Student: The target is [CysO sulfur-carrier protein]-S-L-cysteine hydrolase from Candidatus Hakubella thermalkaliphila.

Target sequence: MLRIRPEHIKQIIEHARREHPLECCGFLVGKDNEALKVYEMSNVDKSRTTYLMDPREQLQVYKQMEKDGTEIVGIYHSHPHSEAFPSPTDLRKVFYEDVYYLIVSLSDWDRPTVRVFKLIDSKIKEEEMVEIG

Starting minibinder: QSKKDFKLTSEGLKELGVAIAEGKVDVDLYTEKDFKEYIKALRENIEKLKGIDKKLHQILKATLRYLEGAYKEFLANQ

This is the structural model for those sequences.
């Protein structure tokens, strides 16, 4: 299960709203399935239906994680117009296999939904998210 | 920025990734041979690291993605 703070969920939703109608994306960084920090990343695709986190920004996060002794716990992206569920494109583009995938849907702008998955070998497994703090 | 040479080992390629993150690598100074050599080495090392060192594997993958993008730009500007 992914452990995450309410303020980080709020941050991710606000990031998704700011980038609408484009997909937003970012890293959940921490330890032991607990997100300690959210890194908002640039989506270089600038697309309503796909995302690619800026490679230089990814390397900057890795440098900071090495300094902090942390790791990638999860990756998030938004679906501005569709449900919070992995698309066929999301499955084809899985780059980090052993992390949580958090998807925010803004299809209902006033009531965003957030769902969490493991995406291994093109299989979708929905996972629990536990709000802490 | 200056052109720097990095060893083609997984640790050298990690140093390349860190240097890119620090803004210490100017890929505009790279030749096509430089791009091909680093990209080939990254692919080989990434394959060897799968299931062995998760963090190193991930940083090398991010480094490869950056260089693949830079190489595309290099080719488009020929």
């Amino acid at each position: 299960m992914l452990r995450i703070r309410p303020e980080h969920i709020k941050q991710i939703i606000e990031h998704a709203r700011r980038e609408h109608p484009l997909e937003c994306c970012g890293f959940l960084v921490g330890k032991d399935n607990e997100a300690l920090k959210v890194y908002e990343m640039s989506n270089v695709d600038k697309s309503r239906t796909t995302y690619l986190m800026d490679p230089r920004e990814q390397l900057q996060v890795y440098k900071q994680m090495e300094k902090d002794g942390t790791e990638i716990v999860g990756i998030y992206h938004s679906h501005p117009h569709s449900e919070a569920f992995p698309s066929p494109t999301d499955l084809r583009k899985v780059f980090y296999e052993d992390v949580y995938y958090l998807i925010v849907s803004l299809s209902d702008w006033d009531r965003p939904t957030v769902r969490v998955f493991k995406l291994i070998d093109s299989k979708i497994k929905e996972e629990e998210m536990v709000e802490i703090g | 920025q200056s052109k720097k040479d990095f060893k083609l080992t997984s640790e050298g390629l990690k140093e390349l990734g860190v240097a890119i993150a620090e803004g210490k690598v100017d890929v505009d100074l790279y030749t096509e041979k430089d791009f091909k050599e680093y990209i080939k080495a990254l692919r080989e090392n990434i394959e060897k690291l799968k299931g062995i060192d998760k963090k190193l594997h991930q940083i090398l993958k991010a480094t490869l993605r950056y260089l693949e993008g830079a190489y595309k730009e290099f080719l488009a500007n020929q």

Tutor: All the structures and binding effects we discuss are inferred by computation, not observed in experiments.

Student: What does the binder swap I59Y do?

Tutor: It ranks about the same, so I59 stays. On binder helix 3, isoleucine rests against target Y62. Tyrosine keeps that contact and adds target L59, while binder K55 loses its hydrogen bond to the backbone of target T70. The gain and loss may cancel.

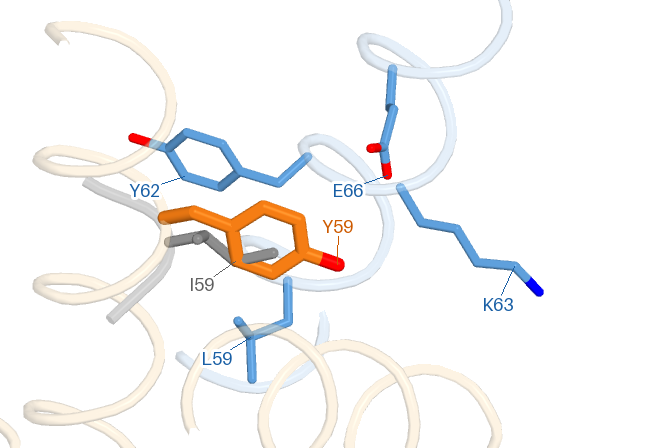
The I59Y swap with target L59, Y62, K63 and E66, showing the old side chain in gray, the new one in orange and target residues in blue. Each close-up shows one of several predicted models, with close polar atoms joined by dashes; the text follows the consensus of the predictions, so the two can differ.

Student: How about T63D, on the same helix?

Tutor: That ranks far worse. Threonine only grazes target L59, and with aspartate the binder cannot be placed reliably. A charge beside a hydrophobic residue may be costly, but there are no dependable new contacts to confirm it.

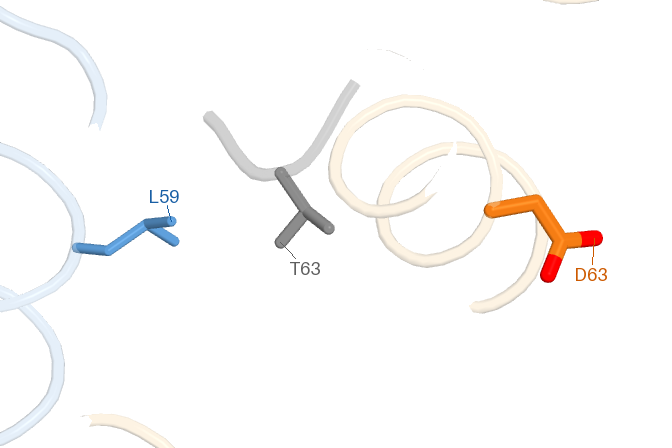
T63D beside target L59, with the variant laid onto the earlier design's pose.

Student: And G17E, on binder helix 1?

Tutor: It also ranks far worse. Glycine just brushes target L59, and the glutamate variant has no trustworthy binding arrangement. Perhaps there is too little room here for a long, charged side chain.

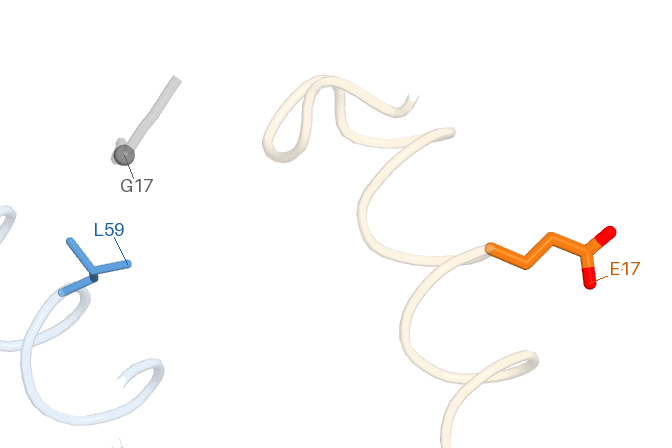
G17E near target L59, with the variant superimposed on the earlier design's pose.

Student: What happens with A21I?

Tutor: The design ranks worse, leaving the start as the best design so far. Alanine, on helix 1, nestles against target L59 and Q60. Branched isoleucine may be too bulky there, though the variant's placement is too uncertain to tell.

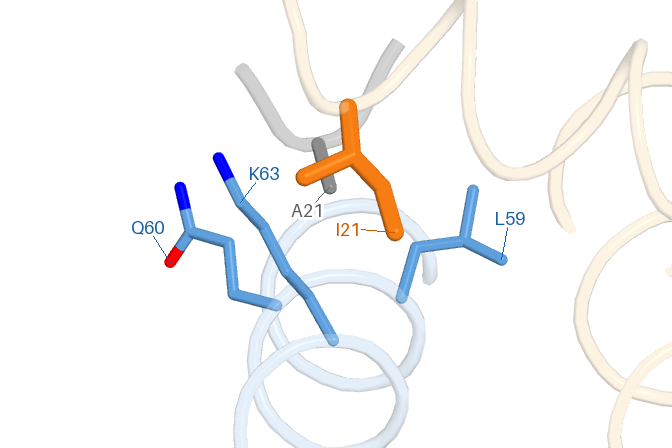
A21I with target L59, Q60 and K63.

Student: What about A62I, on binder helix 3?

Tutor: The modelled interface improves, and I62 is carried forward. Alanine touches target L59 and Y62, whereas isoleucine reaches target P55, Q58, L59 and Y96. It probably fills this largely hydrophobic patch more fully, outweighing a lost hydrogen bond between binder K54 and the backbone of target D98.

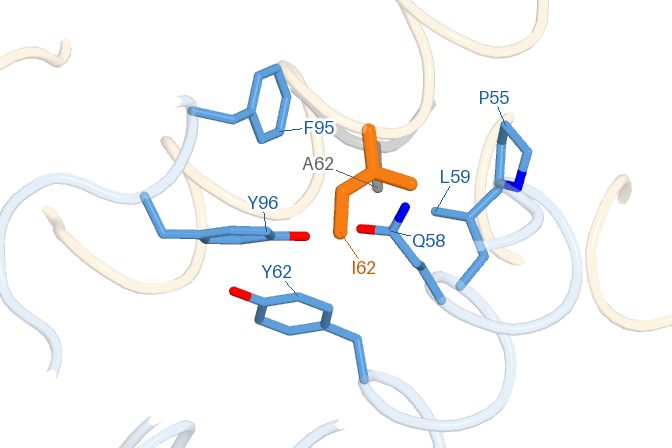
A62I among target P55, Q58, L59, Y62, F95 and Y96.

Student: How does A21F fare on that design?

Tutor: It ranks worse, so alanine stays. A21 contacts target L59 and Q60, with a backbone hydrogen bond to the latter. Phenylalanine touches both and adds target K63, but that bond disappears. Although helix 3 gains contacts with target I72 and Y96, binder E22 stops packing against target K63, and binder K55 and Y66 lose hydrogen bonds. The ring seems to disturb a close fit.

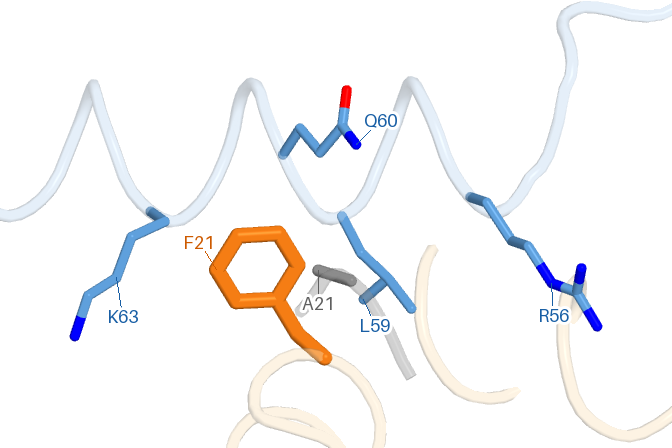
A21F with target R56, L59, Q60 and K63.

Student: What comes of G69L?

Tutor: This step ranks far better and becomes the best design so far. Glycine, on helix 3, has no lasting contact with the target, while leucine meets target P55. Binder I20 now packs against target R56 and binder I62 trades target Y96 for F95, although binder K55 and Y66 lose hydrogen bonds. Leucine likely extends the hydrophobic face, and it may also steady the helix, which flexible glycine does poorly.

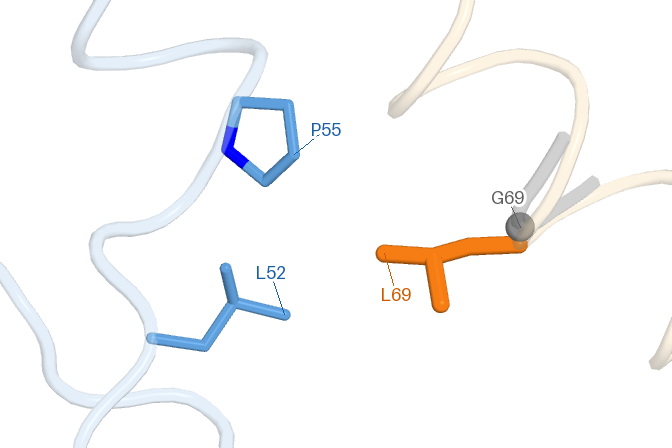
G69L beside target L52 and P55.

Student: And R65W, a turn earlier on that helix?

Tutor: The modelled interface deteriorates sharply, so the swap is dropped. Arginine and tryptophan both lie against target L52, P55 and F95, so the contacts don't explain it. The broad, rigid ring may fit less comfortably than a flexible chain.

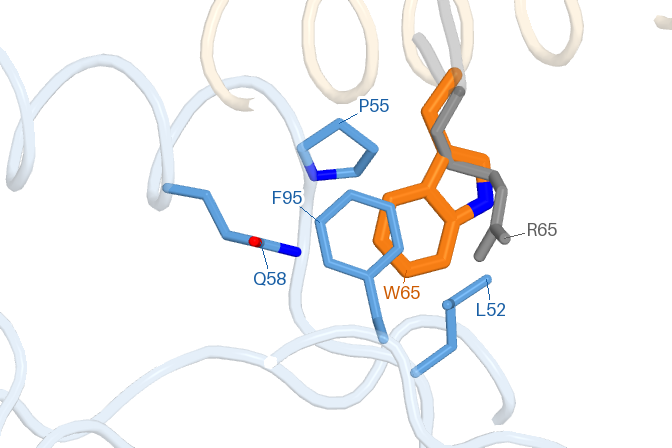
R65W with target L52, P55, Q58 and F95.

Student: What does L8K do, in a binder loop?

Tutor: It ranks far worse, and L8 stays. Neither residue touches the target consistently, yet the binder shifts. Binder I20 loses its hold on target R56 and binder A21 its packing with target Q60, despite gains such as a salt bridge from binder K50 to target E97. Leucine may support the binder's own fold.

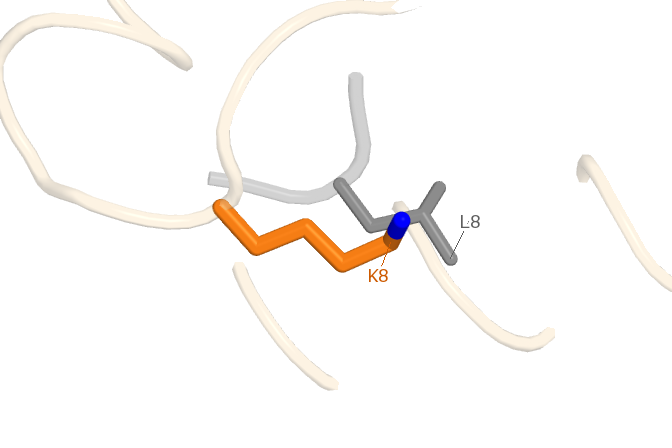
L8K, with no target residue close enough to be drawn.

Student: What if I62A puts the alanine back?

Tutor: The design ranks far worse, so I62 is kept. Here isoleucine touches target P55, Q58, L59, Y62 and F95, of which alanine reaches only L59. Binder K54 and K55 regain hydrogen bonds to the target backbone, but I20 and A21 on helix 1 each lose an interaction. This again suggests that filling the patch matters more than those lysine bonds.

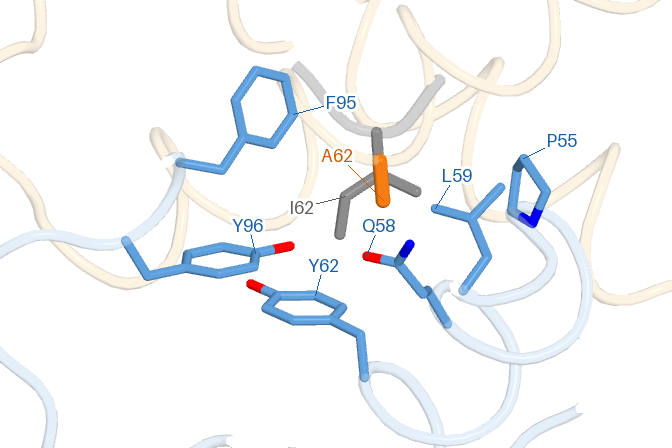
I62A among target P55, Q58, L59, Y62, F95 and Y96.

Student: How does I59T compare with the best design so far?

Tutor: It ranks far worse and is set aside. Threonine still touches target Y62, but the binder moves. It gains contacts, including binder V18 with target Y62, while binder I20 and A21 lose their backbone hydrogen bonds to target R56 and Q60. A smaller, more polar residue may seat helix 3 less well.

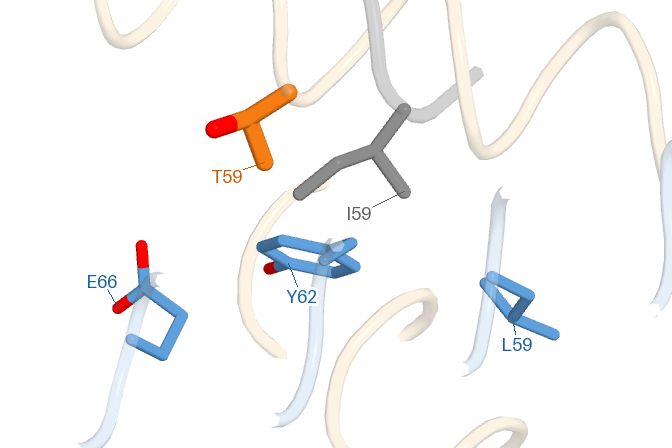
I59T with target L59, Y62 and E66.

Student: What about T63Y?

Tutor: The modelled interface deteriorates greatly, so T63 remains. Like threonine, tyrosine hardly reaches target L59, and binder I20 loses its contacts with target R56 and L59. Taken with the aspartate result, this suggests a site suited to a small, uncharged residue.

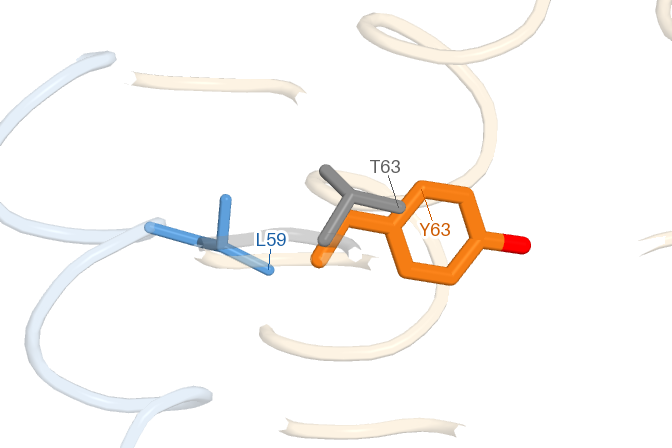
T63Y beside target L59.

Student: And I59K?

Tutor: That step ranks worse, and isoleucine stays. Lysine keeps the contact with target Y62 and adds a salt bridge to target E66, but the binder shifts, pulling its I20 off target R56. Since tyrosine is tolerated in the starting design and threonine fares poorly here, the position seems to prefer a sizeable, mostly nonpolar side chain.

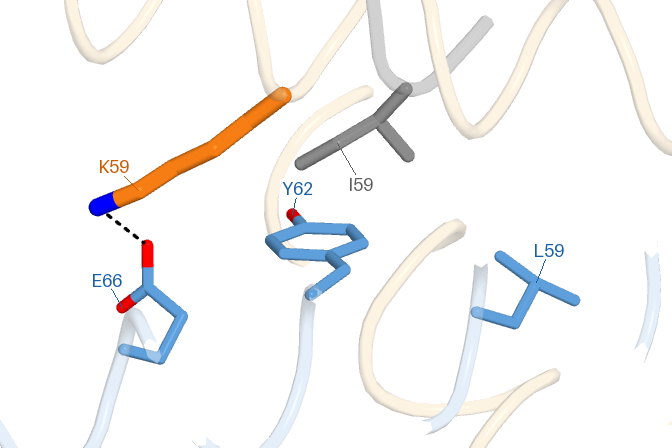
I59K with target L59, Y62 and E66.

Student: How does R65L turn out?

Tutor: The modelled interface improves, making this the best design so far. Arginine lies against target L52, P55 and F95, and leucine keeps only the first two, so added contact isn't the reason. A compact, uncharged side chain plausibly suits this nonpolar surface better than charged arginine or bulky tryptophan.

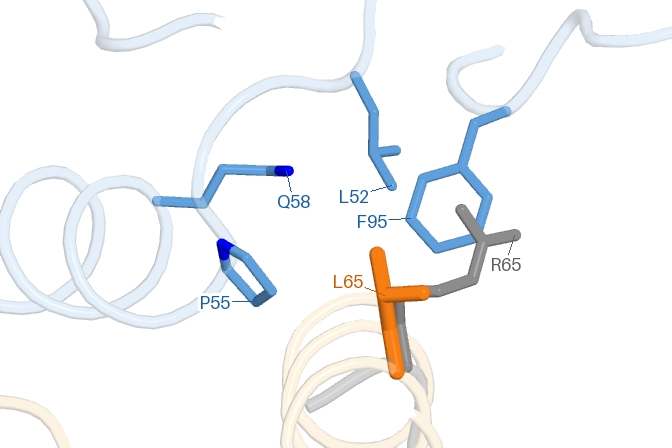
R65L with target L52, P55, Q58 and F95.

Student: What does A21I do in this background?

Tutor: It ranks far worse, so A21 is retained. Isoleucine keeps target L59 and reaches target K63, but gives up alanine's packing and backbone hydrogen bond with target Q60. Binder I20 also stops packing against target R56. As with phenylalanine, the bulk probably keeps helix 1 from settling close.

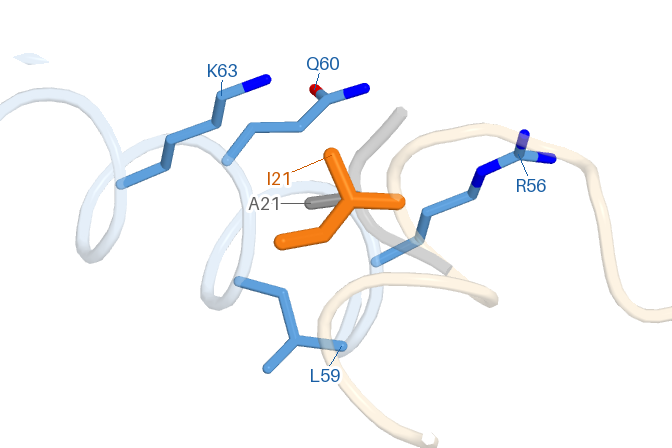
A21I with target R56, L59, Q60 and K63.

Student: And E22D, next door?

Tutor: The ranking is essentially unchanged, and E22 stays. The shorter aspartate loses glutamate's packing against target K63 but preserves the salt bridge, which suggests that the extra length matters little.

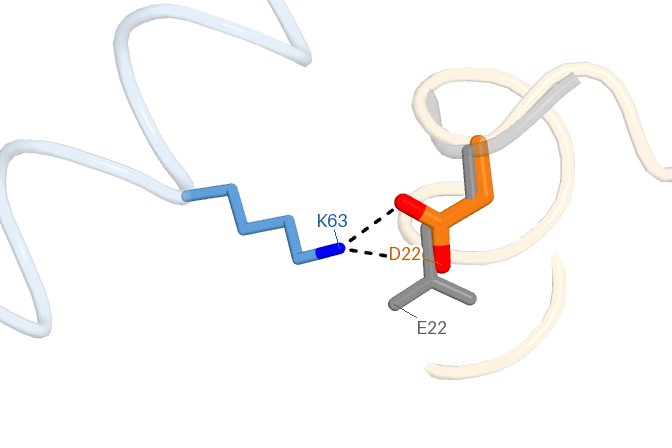
E22D beside target K63.

Student: Which design is best overall?

Tutor: The one carrying A62I, G69L and R65L. It ranks far better than the start, and its interface is predicted with confidence.

Its sequence is: QSKKDFKLTSEGLKELGVAIAEGKVDVDLYTEKDFKEYIKALRENIEKLKGIDKKLHQILKITLLYLELAYKEFLANQ

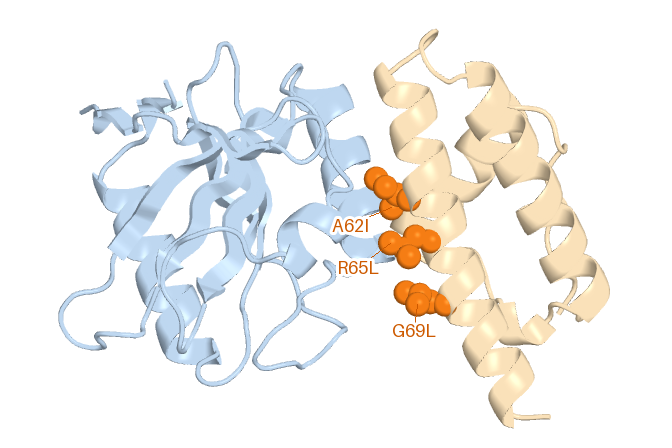
The whole final complex, with the target in pale blue, the binder in pale orange and side chains that differ from the start as orange spheres.

Student: So what does this target want from a binder?

Tutor: The predictions favor medium-sized aliphatic side chains along binder helix 3: I62 against target P55, Q58, L59 and Y62, and leucines at binder positions 65 and 69 over target L52 and P55. Binder position 59 suits a sizeable, mostly nonpolar residue against target Y62. Around these, binder Q58, K61 and Y66 meet target Y96, F95 and R56 respectively, though no swap tests them.

On binder helix 1, they favor small residues, G17 and A21, which appear to let binder I20 and A21 lie close to target R56, L59 and Q60. Either acidic residue at binder position 22 pairs with target K63, and the binder's untested K14 pairs with target E66.

They disfavor bulk at binder position 21, glutamate at 17, aspartate or tyrosine at 63, alanine at 62, tryptophan at 65, threonine or lysine at 59, and lysine in place of the loop's L8. A new salt bridge is not expected to help binding if it comes with a shift that unseats helix 1.